Mutating a minibinder against a winged helix-turn-helix protein

A loop methionine, lying between two phenylalanines of the starting binder, marked the site on this target, a winged helix-turn-helix domain-containing protein from Enterobacterales. Structures and outcomes were all computed, with no laboratory measurement behind them.

Target sequence: MHKHYIINNIVEFHPAASTLRDINNPDRVVVLNSPAGRCLLLLIDRAGSIVTQQEFLDIVWQSRGMLVSSNTYYQNISILRKGLKKIGFETDPIVTIPRIGLTLASDTQITVRESGNDSNLLIVFY

Starting binder: MNEEEKRQEKRMEKLFKEAMEQLEEEVSKYNMSEEKRRKLLEILRIGVETELDFLKQQQRERKGGELFAEEFLKELVKEFVEERKEVIREEAQ

Predicted complex (target, then binder):
């Protein structure tokens, strides 16, 4: 995984390390467990769409041969939300769509950086 | 928790201890400032501890009480290590 994501010009997300880094204070780092990091990556990949609980279970866990309970899903979403708050998101960028799933807030801005500092692809939510 | 579950958790602990040793060895291959090395190792250590604790919790919560297969755990830890080696290489530049 070579892409890094800048979220709302506040946080740099490194999927391969499952870390959130404060852009304005790079010594501040929050480390997520790998499944919580993969949940955030899935939300970013599906920006503008709702990701269902079953899609999270399938893509984050079952694709890796791990069959887990819905409790594991809820715990990882909780870990992710807490990590985002700790690193500096005052407003939670993860929106619950009741009985359906999760999506990133519509005003979330994501800039993609590739390894080597030359990525300039900007992904803007609709 | 039964004796099989306790043995499995000890296997997990051993695998992640070896993972941390591999990551420490990988970091040692590169020149970087002492401050950068210390911060990188601390982030890696927290990541190993976090992943181990969560994997233990997932094992305890599996439906049917089935233990993760040993070969599955080995592959999961191997992937975890390889992902972090890439991070180390990026930080060393």
């Amino acid at each position: 995984m070579h892409k890094h994501y800048i979220i709302n010009n506040i946080v740099e997300f490194h999927p391969a390390a499952s870390t959130l880094r404060d852009i304005n204070n790079p010594d501040r780092v929050v480390v997520l467990n790998s499944p919580a990091g993969r949940c955030l990556l899935l939300l970013i990949d599906r920006a503008g769409s709702i990701v269902t609980q079953q899609e999270f279970l399938d893509i984050v866990w079952q694709s890796r041969g791990m069959l887990v309970s819905s409790n594991t899903y809820y715990q990882n979403i909780s870990i992710l939300r807490k990590g985002l708050k700790k690193i500096g998101f005052e407003t939670d960028p993860i929106v619950t769509i009741p009985r359906i799933g999760l999506t990133l807030a519509s005003d979330t801005q994501i800039t993609v950086r590739e390894s080597g500092n030359d990525s300039n692809l900007l992904i803007v939510f609709y | 928790m039964n004796e099989e579950e306790k043995r499995q958790e000890k296997r997990m602990e051993k695998l992640f201890k070896e993972a941390m040793e591999q990551l420490e060895e990988e970091v040692s291959k590169y020149n970087m400032s002492e401050e950068k090395r210390r911060k990188l190792l601390e982030i890696l250590r927290i990541g190993v501890e976090t992943e181990l604790d969560f994997l233990k919790q997932q094992q305890r919560e599996r439906k049917g009480g089935e233990l993760f297969a040993e070969e599955f755990l080995k592959e999961l830890v191997k992937e975890f290590v390889e992902e972090r080696k890439e991070v180390i290489r990026e930080e060393a530049q």

The binder's second helix ran past target Val29, Val31 and Ser34 toward Thr72. The following loop met the methionine, Met66, and the third helix extended from there to target Ala16, Ala17 and nearby histidines. Each candidate was made from, and compared with, the best design so far, called the incumbent.

(1) E51D and E61Q, in the second helix, gave a large predicted gain and were carried forward. Asp51 kept the glutamate's hydrogen bonds to target Ser34 and its backbone, perhaps more readily with a shorter, less flexible side chain. Gln61 exchanged bonds with target Asn71 and Gln75 for one with Thr72, and binder Glu90 newly reached target His14.

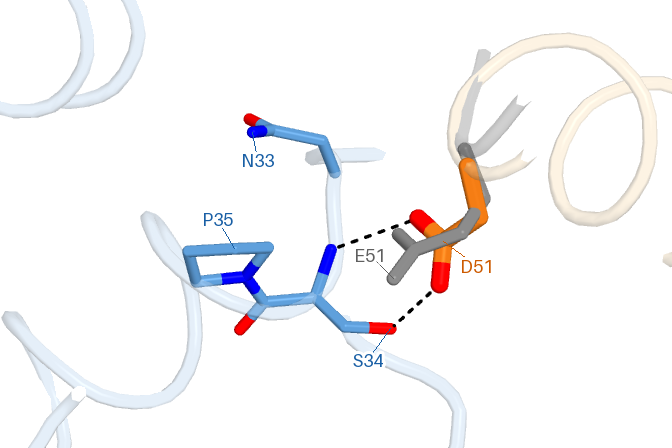
E51D beside target Asn33, Ser34 and Pro35, with the old side chain gray, the new one orange and target residues blue. Throughout, dashed lines are the polar contacts of just the one model drawn; the description keeps to bonds found in a majority of the models.

(2) F72K and E90N, in the third helix, produced a much poorer predicted binder, with no reliable pose. Phe72 had rested on target Gly65 and Met66, a surface that may suit a charged lysine poorly. Glu90 had hydrogen-bonded to target His2, His4, His14 and Ser115.

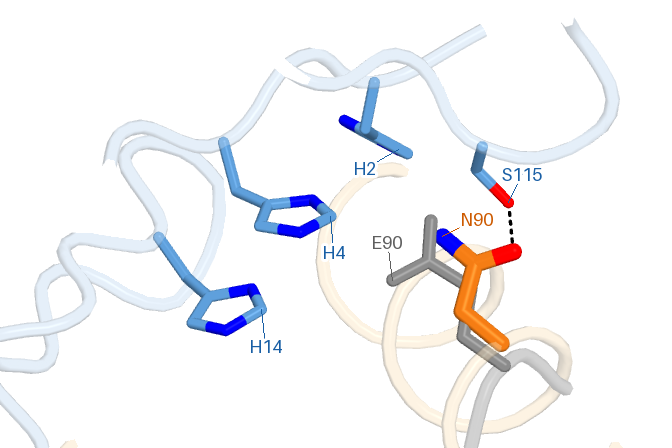
E90N with target His2, His4, His14 and Ser115.

(3) F72Y and E83K were predicted to be tolerated, and the incumbent stayed. Tyr72 preserved packing on target Met66, though not on Gly65. Glu83 had only grazed target Ala16, and Lys83 brought a positive charge near target Arg64 at no evident net cost.

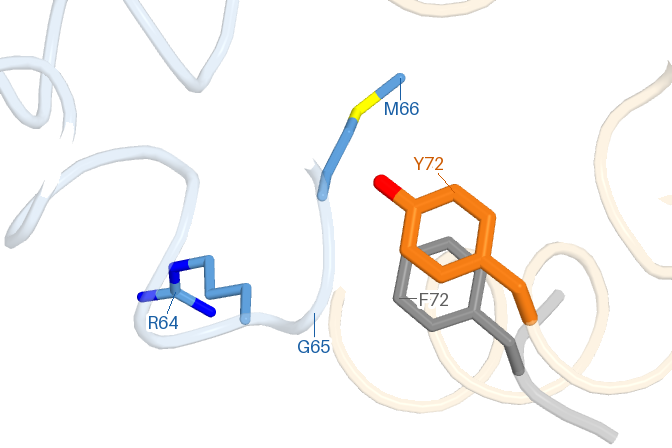
F72Y with target Arg64, Gly65 and Met66.

(4) L76F and R84E, in the third helix, caused a large predicted loss and left the pose uncertain. Leu76 had packed on target Met66. Arg84 had lain against target Ala17 and hydrogen-bonded to Ser34 and the Ala16 backbone. Glutamate cannot donate such bonds, a plausible cause of the loss.

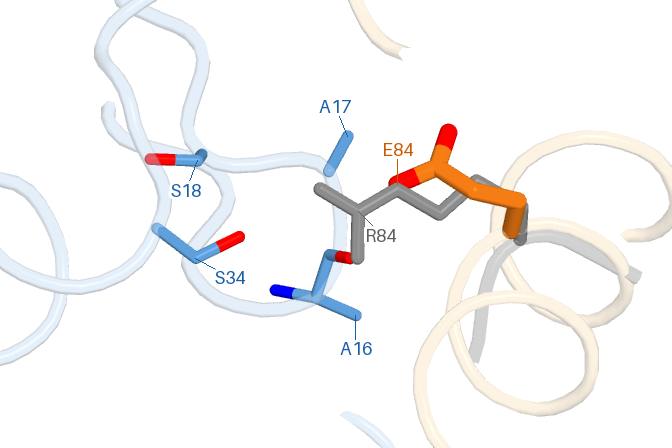
R84E, overlaid on the incumbent's pose, with target Ala16, Ala17, Ser18 and Ser34.

(5) K39Q and E90Q were predicted to bind worse. In the second helix, Gln39 gave up the lysine's salt bridge with target Asp27 and lay against Leu122 instead. Gln90 kept hydrogen bonds to target His2 and Ser115 but lost those to His4 and His14. Either removal of charge could have contributed.

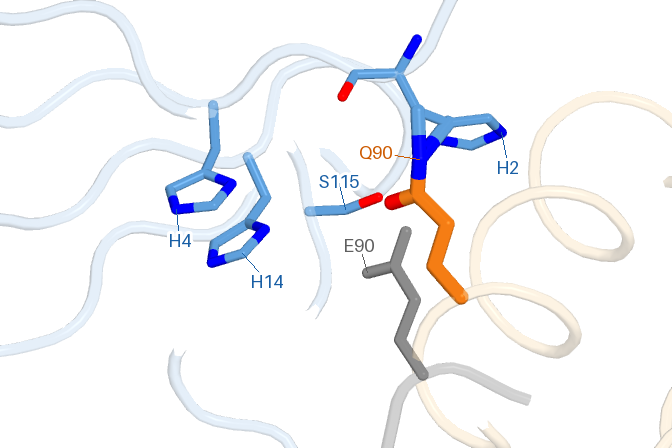
E90Q with target His2, His4, His14 and Ser115.

(6) K39R, F54L and L55I, all in the second helix, were far inferior by the score and could not be docked with confidence. Arginine retained the charge that had paired with target Asp27, and Leu55 had only brushed target Met66. Phe54, however, had packed on target Pro35, Thr72 and Asn76, so losing its ring was the likeliest cause.

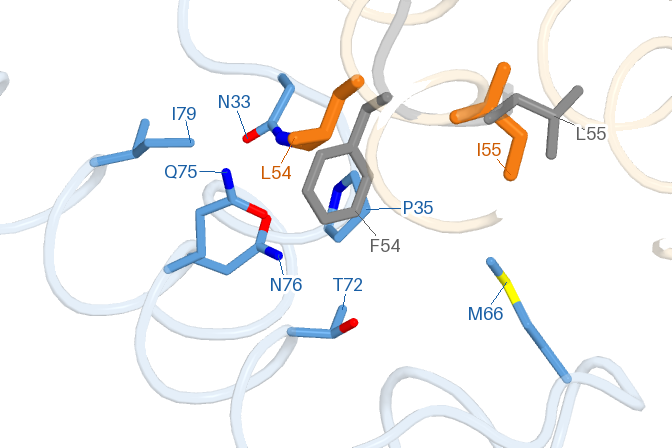
F54L and L55I with target residues including Pro35, Met66, Thr72 and Asn76.

(7) F68W and R84T were predicted to be severely damaging, and no dependable pose emerged. Tryptophan enlarged the loop residue that had packed on target Met66. Threonine was probably too short to reproduce the bonds from Arg84 to target Ser34 and the Ala16 backbone.

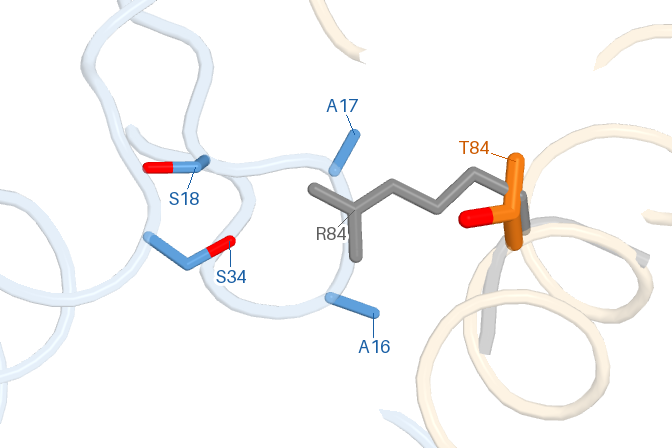
R84T, overlaid on the incumbent's pose, with target Ala16, Ala17, Ser18 and Ser34.

(8) F68Q and E83L made a much better predicted binder, which became the incumbent. Phe68 had offered only packing on target Met66. Gln68 kept this, extended it to Leu67 and used its amide to bond with the Gly65 and Leu67 backbone, while Leu83 made only light contact with target His2 and Ala16. Binder Gln58, Gln61 and Arg62 also gained hydrogen bonds, suggesting a better fit around the loop, although binder Glu90 lost its bond to target His2.

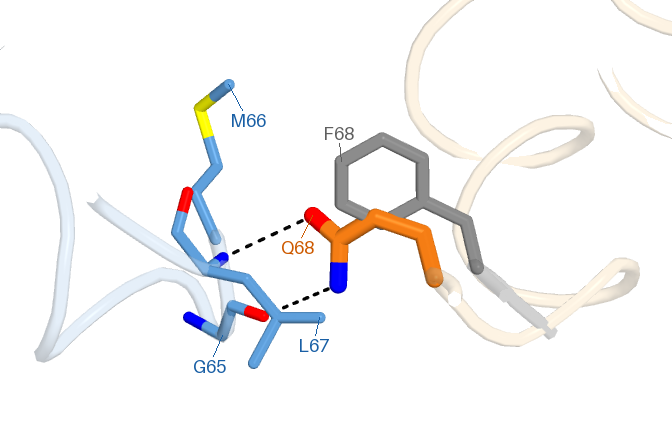
F68Q with target Gly65, Met66 and Leu67.

(9) E79A and V87Q, in the third helix, were predicted to bind far worse, with no trustworthy pose. Alanine removed a salt bridge with target Arg64. Glutamine put a polar group where valine had packed on target His14, Ala16 and Ala17, probably a poor match for the nonpolar alanines.

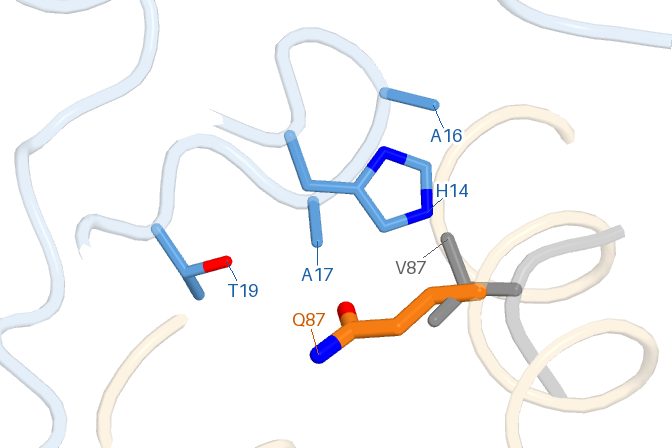
V87Q, overlaid on the incumbent's pose, with target His14, Ala16, Ala17 and Thr19.

(10) F54N, Q68V and E86Q brought a large predicted loss. Asn54 hydrogen-bonded to target Asn33 and still touched Pro35, but lost the ring's contact with Asn76. Val68, lacking an amide, had no persistent contact with the target loop. Gln86, in the third helix, lost the glutamate's bond to target His2.

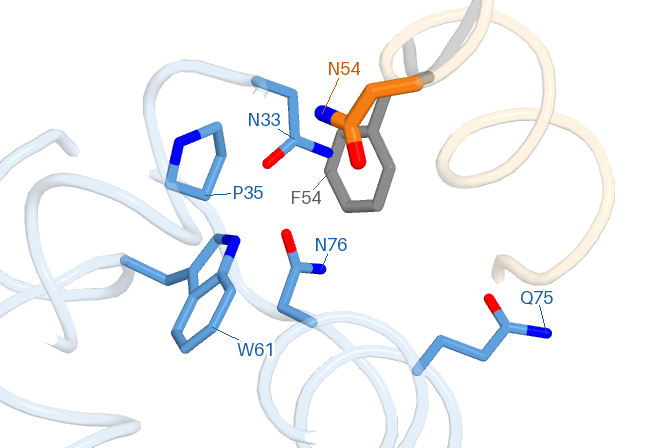
F54N with target Asn33, Pro35, Trp61, Gln75 and Asn76.

(11) R62Y and E90L left the score essentially unchanged and were not kept. In the second helix, Tyr62 still packed on target Leu67 and Val68, but without the arginine's backbone bond. Leu90 merely rested on target Ser115, forfeiting the bonds to it, His4 and His14. Those bonds thus appeared dispensable, unless added packing by binder Phe54 and Leu83 compensated.

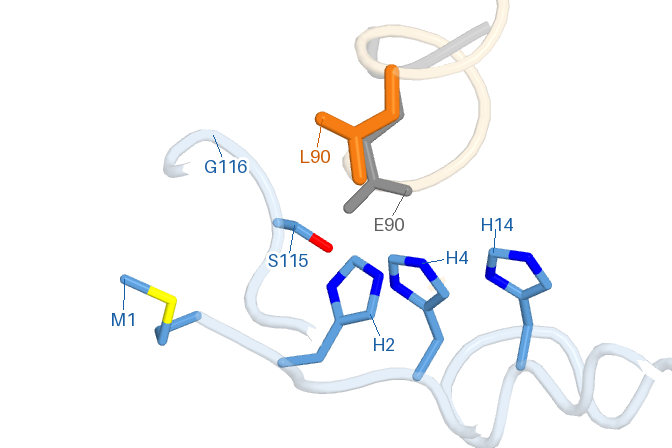
E90L with target residues including His4, His14 and Ser115.

(12) G47S and D51S, in the second helix, yielded a far poorer predicted binder whose placement was uncertain. Gly47 had just touched target Val31, possibly leaving little room for a side chain. Ser51 lacked the charge and reach of the aspartate that had bonded to target Ser34 and its backbone.

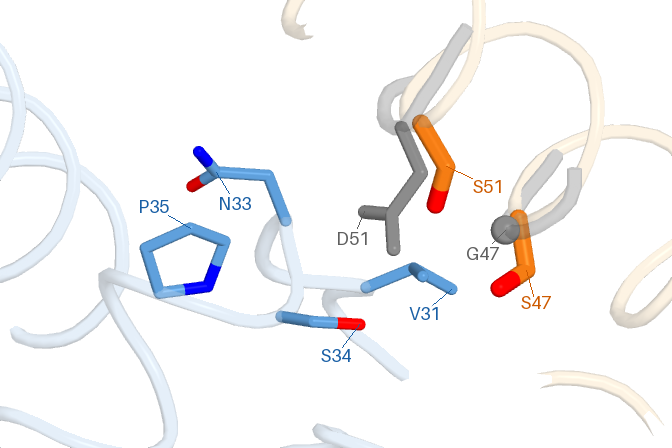
D51S and G47S, overlaid on the incumbent's pose, with target Val31, Asn33, Ser34 and Pro35.

(13) T50N, F72T and L76Y were predicted to be advantageous and formed the new incumbent. In the second helix, Asn50 kept the packing on target Asn33 and added a hydrogen bond to the Val31 backbone. Binder Thr72 retained only Met66 of the phenylalanine's target contacts. Leu76 had grazed target Arg64, whereas Tyr76 lightly touched Ser34, Pro35, Arg38 and Met66. Binder Glu79 gained a salt bridge with target Arg38 and binder Phe54 packed more widely, which may have outweighed backbone bonds lost by binder Arg62 and Gln68.

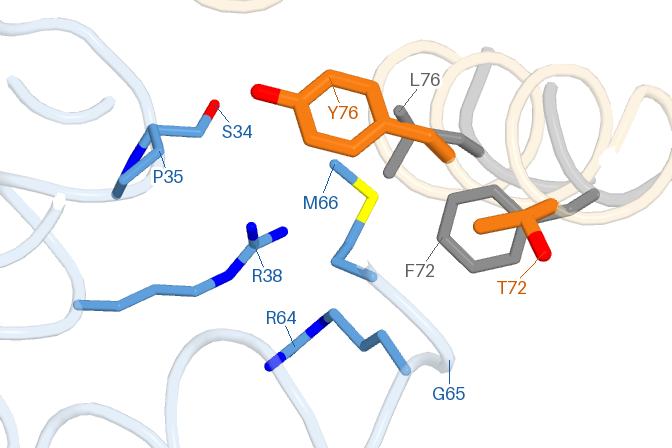
F72T and L76Y with target residues including Arg38, Arg64 and Met66.

(14) F54I, E79K and E86A were predicted to be highly damaging, leaving the pose unresolved. Isoleucine replaced the ring that had spanned target Pro35, Trp61, Thr72 and Asn76, and alanine could not bond to target His2. Lysine reversed the charge that had paired with target Arg38 and Arg64, probably turning attraction into repulsion.

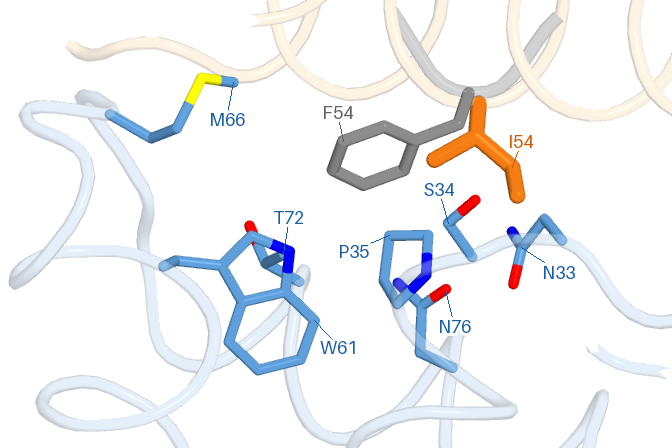
F54I, overlaid on the incumbent's pose, with target residues including Pro35, Trp61, Thr72 and Asn76.

(15) Q58D and Q68Y were neutral by the score and were not adopted. In the second helix, Asp58 preserved the hydrogen bond to target Thr72 and added another to the Ser69 backbone. Tyr68 kept the Met66 packing and Leu67 backbone bond on the target loop, so both old roles were largely filled.

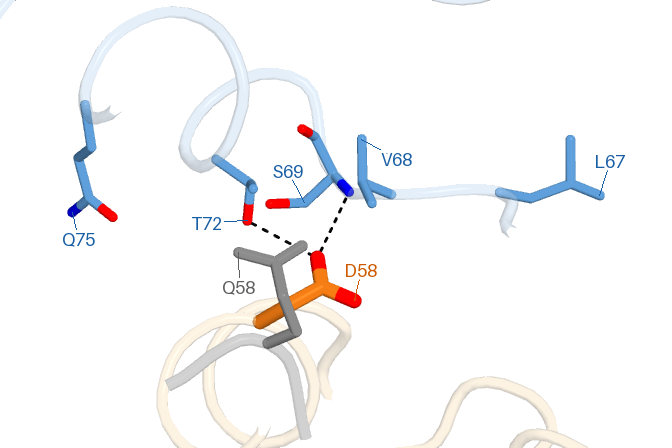
Q58D with target Leu67, Val68, Ser69, Thr72 and Gln75.

(16) I46Q and Q68L made little predicted difference, so the incumbent remained. Gln46, in the second helix, packed on target Val31 as isoleucine had. Leu68 lost the glutamine's hold on target Met66 and Leu67, and the contacts did not clearly explain why this was tolerated.

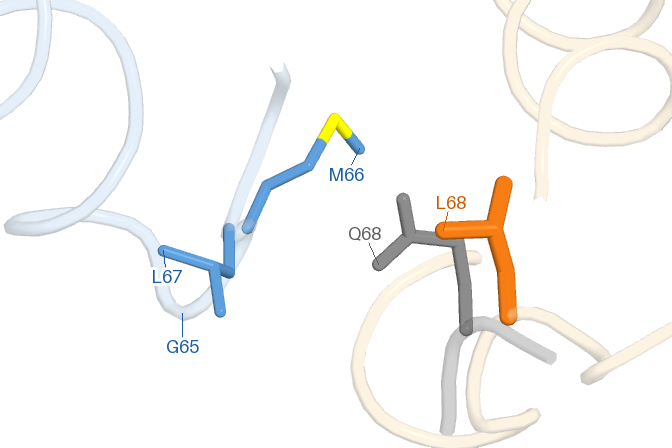
Q68L with target Gly65, Met66 and Leu67.

(17) R84Q and V87Y were predicted to bind about as well as the incumbent, which was retained. Gln84 lost the bond to target Ser34 but, as a long hydrogen-bond donor, still reached the Ala16 backbone and packed on Ala17. Tyr87 left target Ala16, kept His14 and Ala17, and bonded to Arg21, which also formed a salt bridge with binder Glu91.

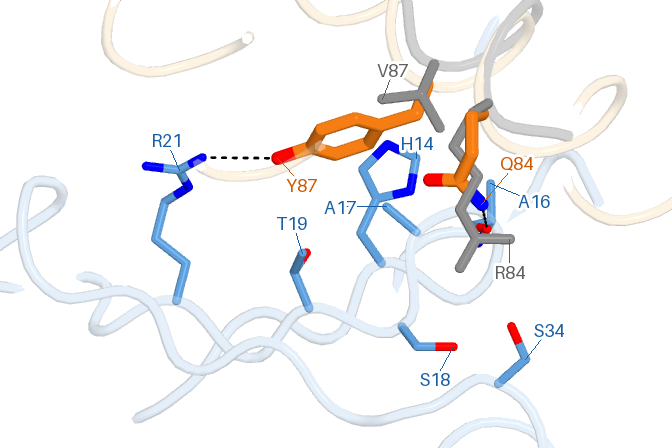
V87Y and R84Q with target residues including His14, Ala16, Ala17, Arg21 and Ser34.

(18) I43L, D51E and L83M were inferior by the score. Each kept its predecessor's contacts: Leu43 with target Val29, Glu51 with Ser34, and Met83 with His2 and Ala16. Binder Asn50 and Phe54 lost packing on target Asn33 and Trp61, respectively, though packing grew elsewhere. Together with the first candidate, this suggested that the shorter acid fitted position 51 better.

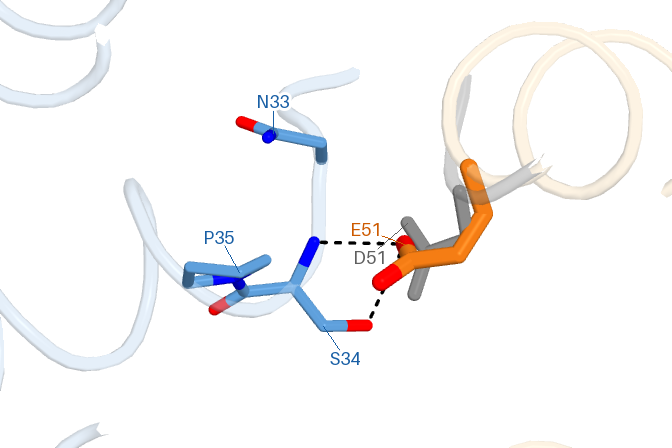
D51E with target Asn33, Ser34 and Pro35.

(19) L55F and R84Q resulted in a predicted loss. Phe55 packed on target Met66, which leucine had only skimmed. Gln84 kept its bond to the target's Ala16 backbone but lost Ala17 and Ser34, and binder Glu79 lost its salt bridge with target Arg38. Since R84Q had been tolerated alongside V87Y, either the tyrosine had compensated or the bulkier Phe55 disturbed the fit.

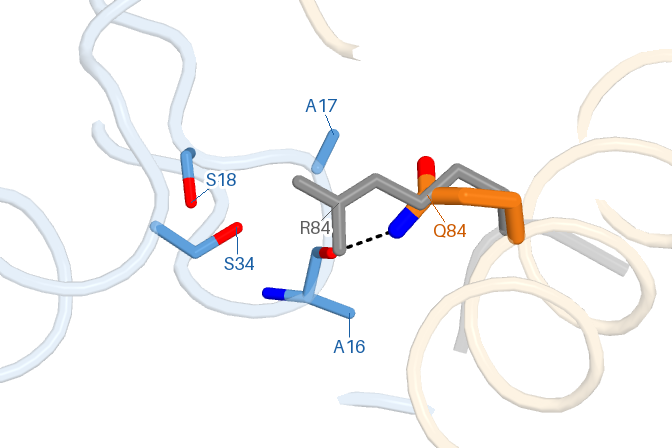
R84Q with target Ala16, Ala17, Ser18 and Ser34.

Candidate 13 was the best overall, a far better predicted binder than the start, with a confidently modelled interface. It carried T50N, E51D, E61Q, F68Q, F72T, L76Y and E83L.

Final binder: MNEEEKRQEKRMEKLFKEAMEQLEEEVSKYNMSEEKRRKLLEILRIGVENDLDFLKQQQRQRKGGELQAEETLKEYVKEFVELRKEVIREEAQ

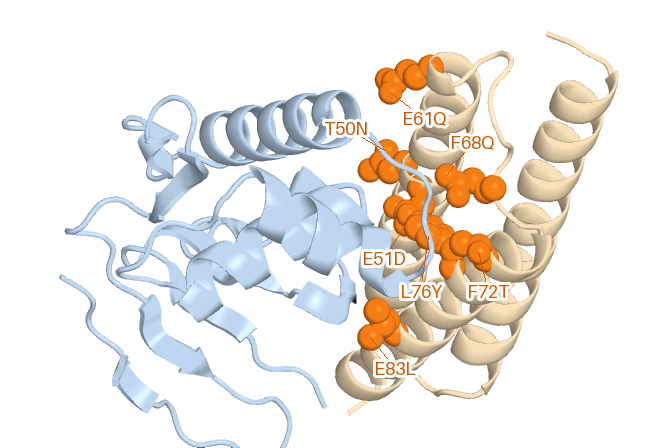
The final complex, with the target pale blue, the binder pale orange and side chains differing from the start as orange spheres.

No mutation was tested alone, so individual preferences remained inferences. In the binder's second helix, the predictions favored phenylalanine at 54 against target Pro35 and Trp61, and an acid at 51, preferably aspartate, against Ser34. In the third helix, they favored an acid at 79 facing target Arg38 and Arg64, a long donor at 84, preferably arginine, for the Ala16 backbone, and valine or tyrosine at 87 over Ala17. Asn50 and Gln68, whose amides could bond to target backbone, both arrived with predicted gains, although position 68, like 46, 58, 62, 83 and 90, accepted other side chains.

The predictions argued against removing the ring at 54, serine at 51, loss of the negative charge at 79, glutamate or threonine at 84, and glutamine at 87. Every candidate that altered binder Lys39 or Gly47 also fared worse, making both prudent to keep.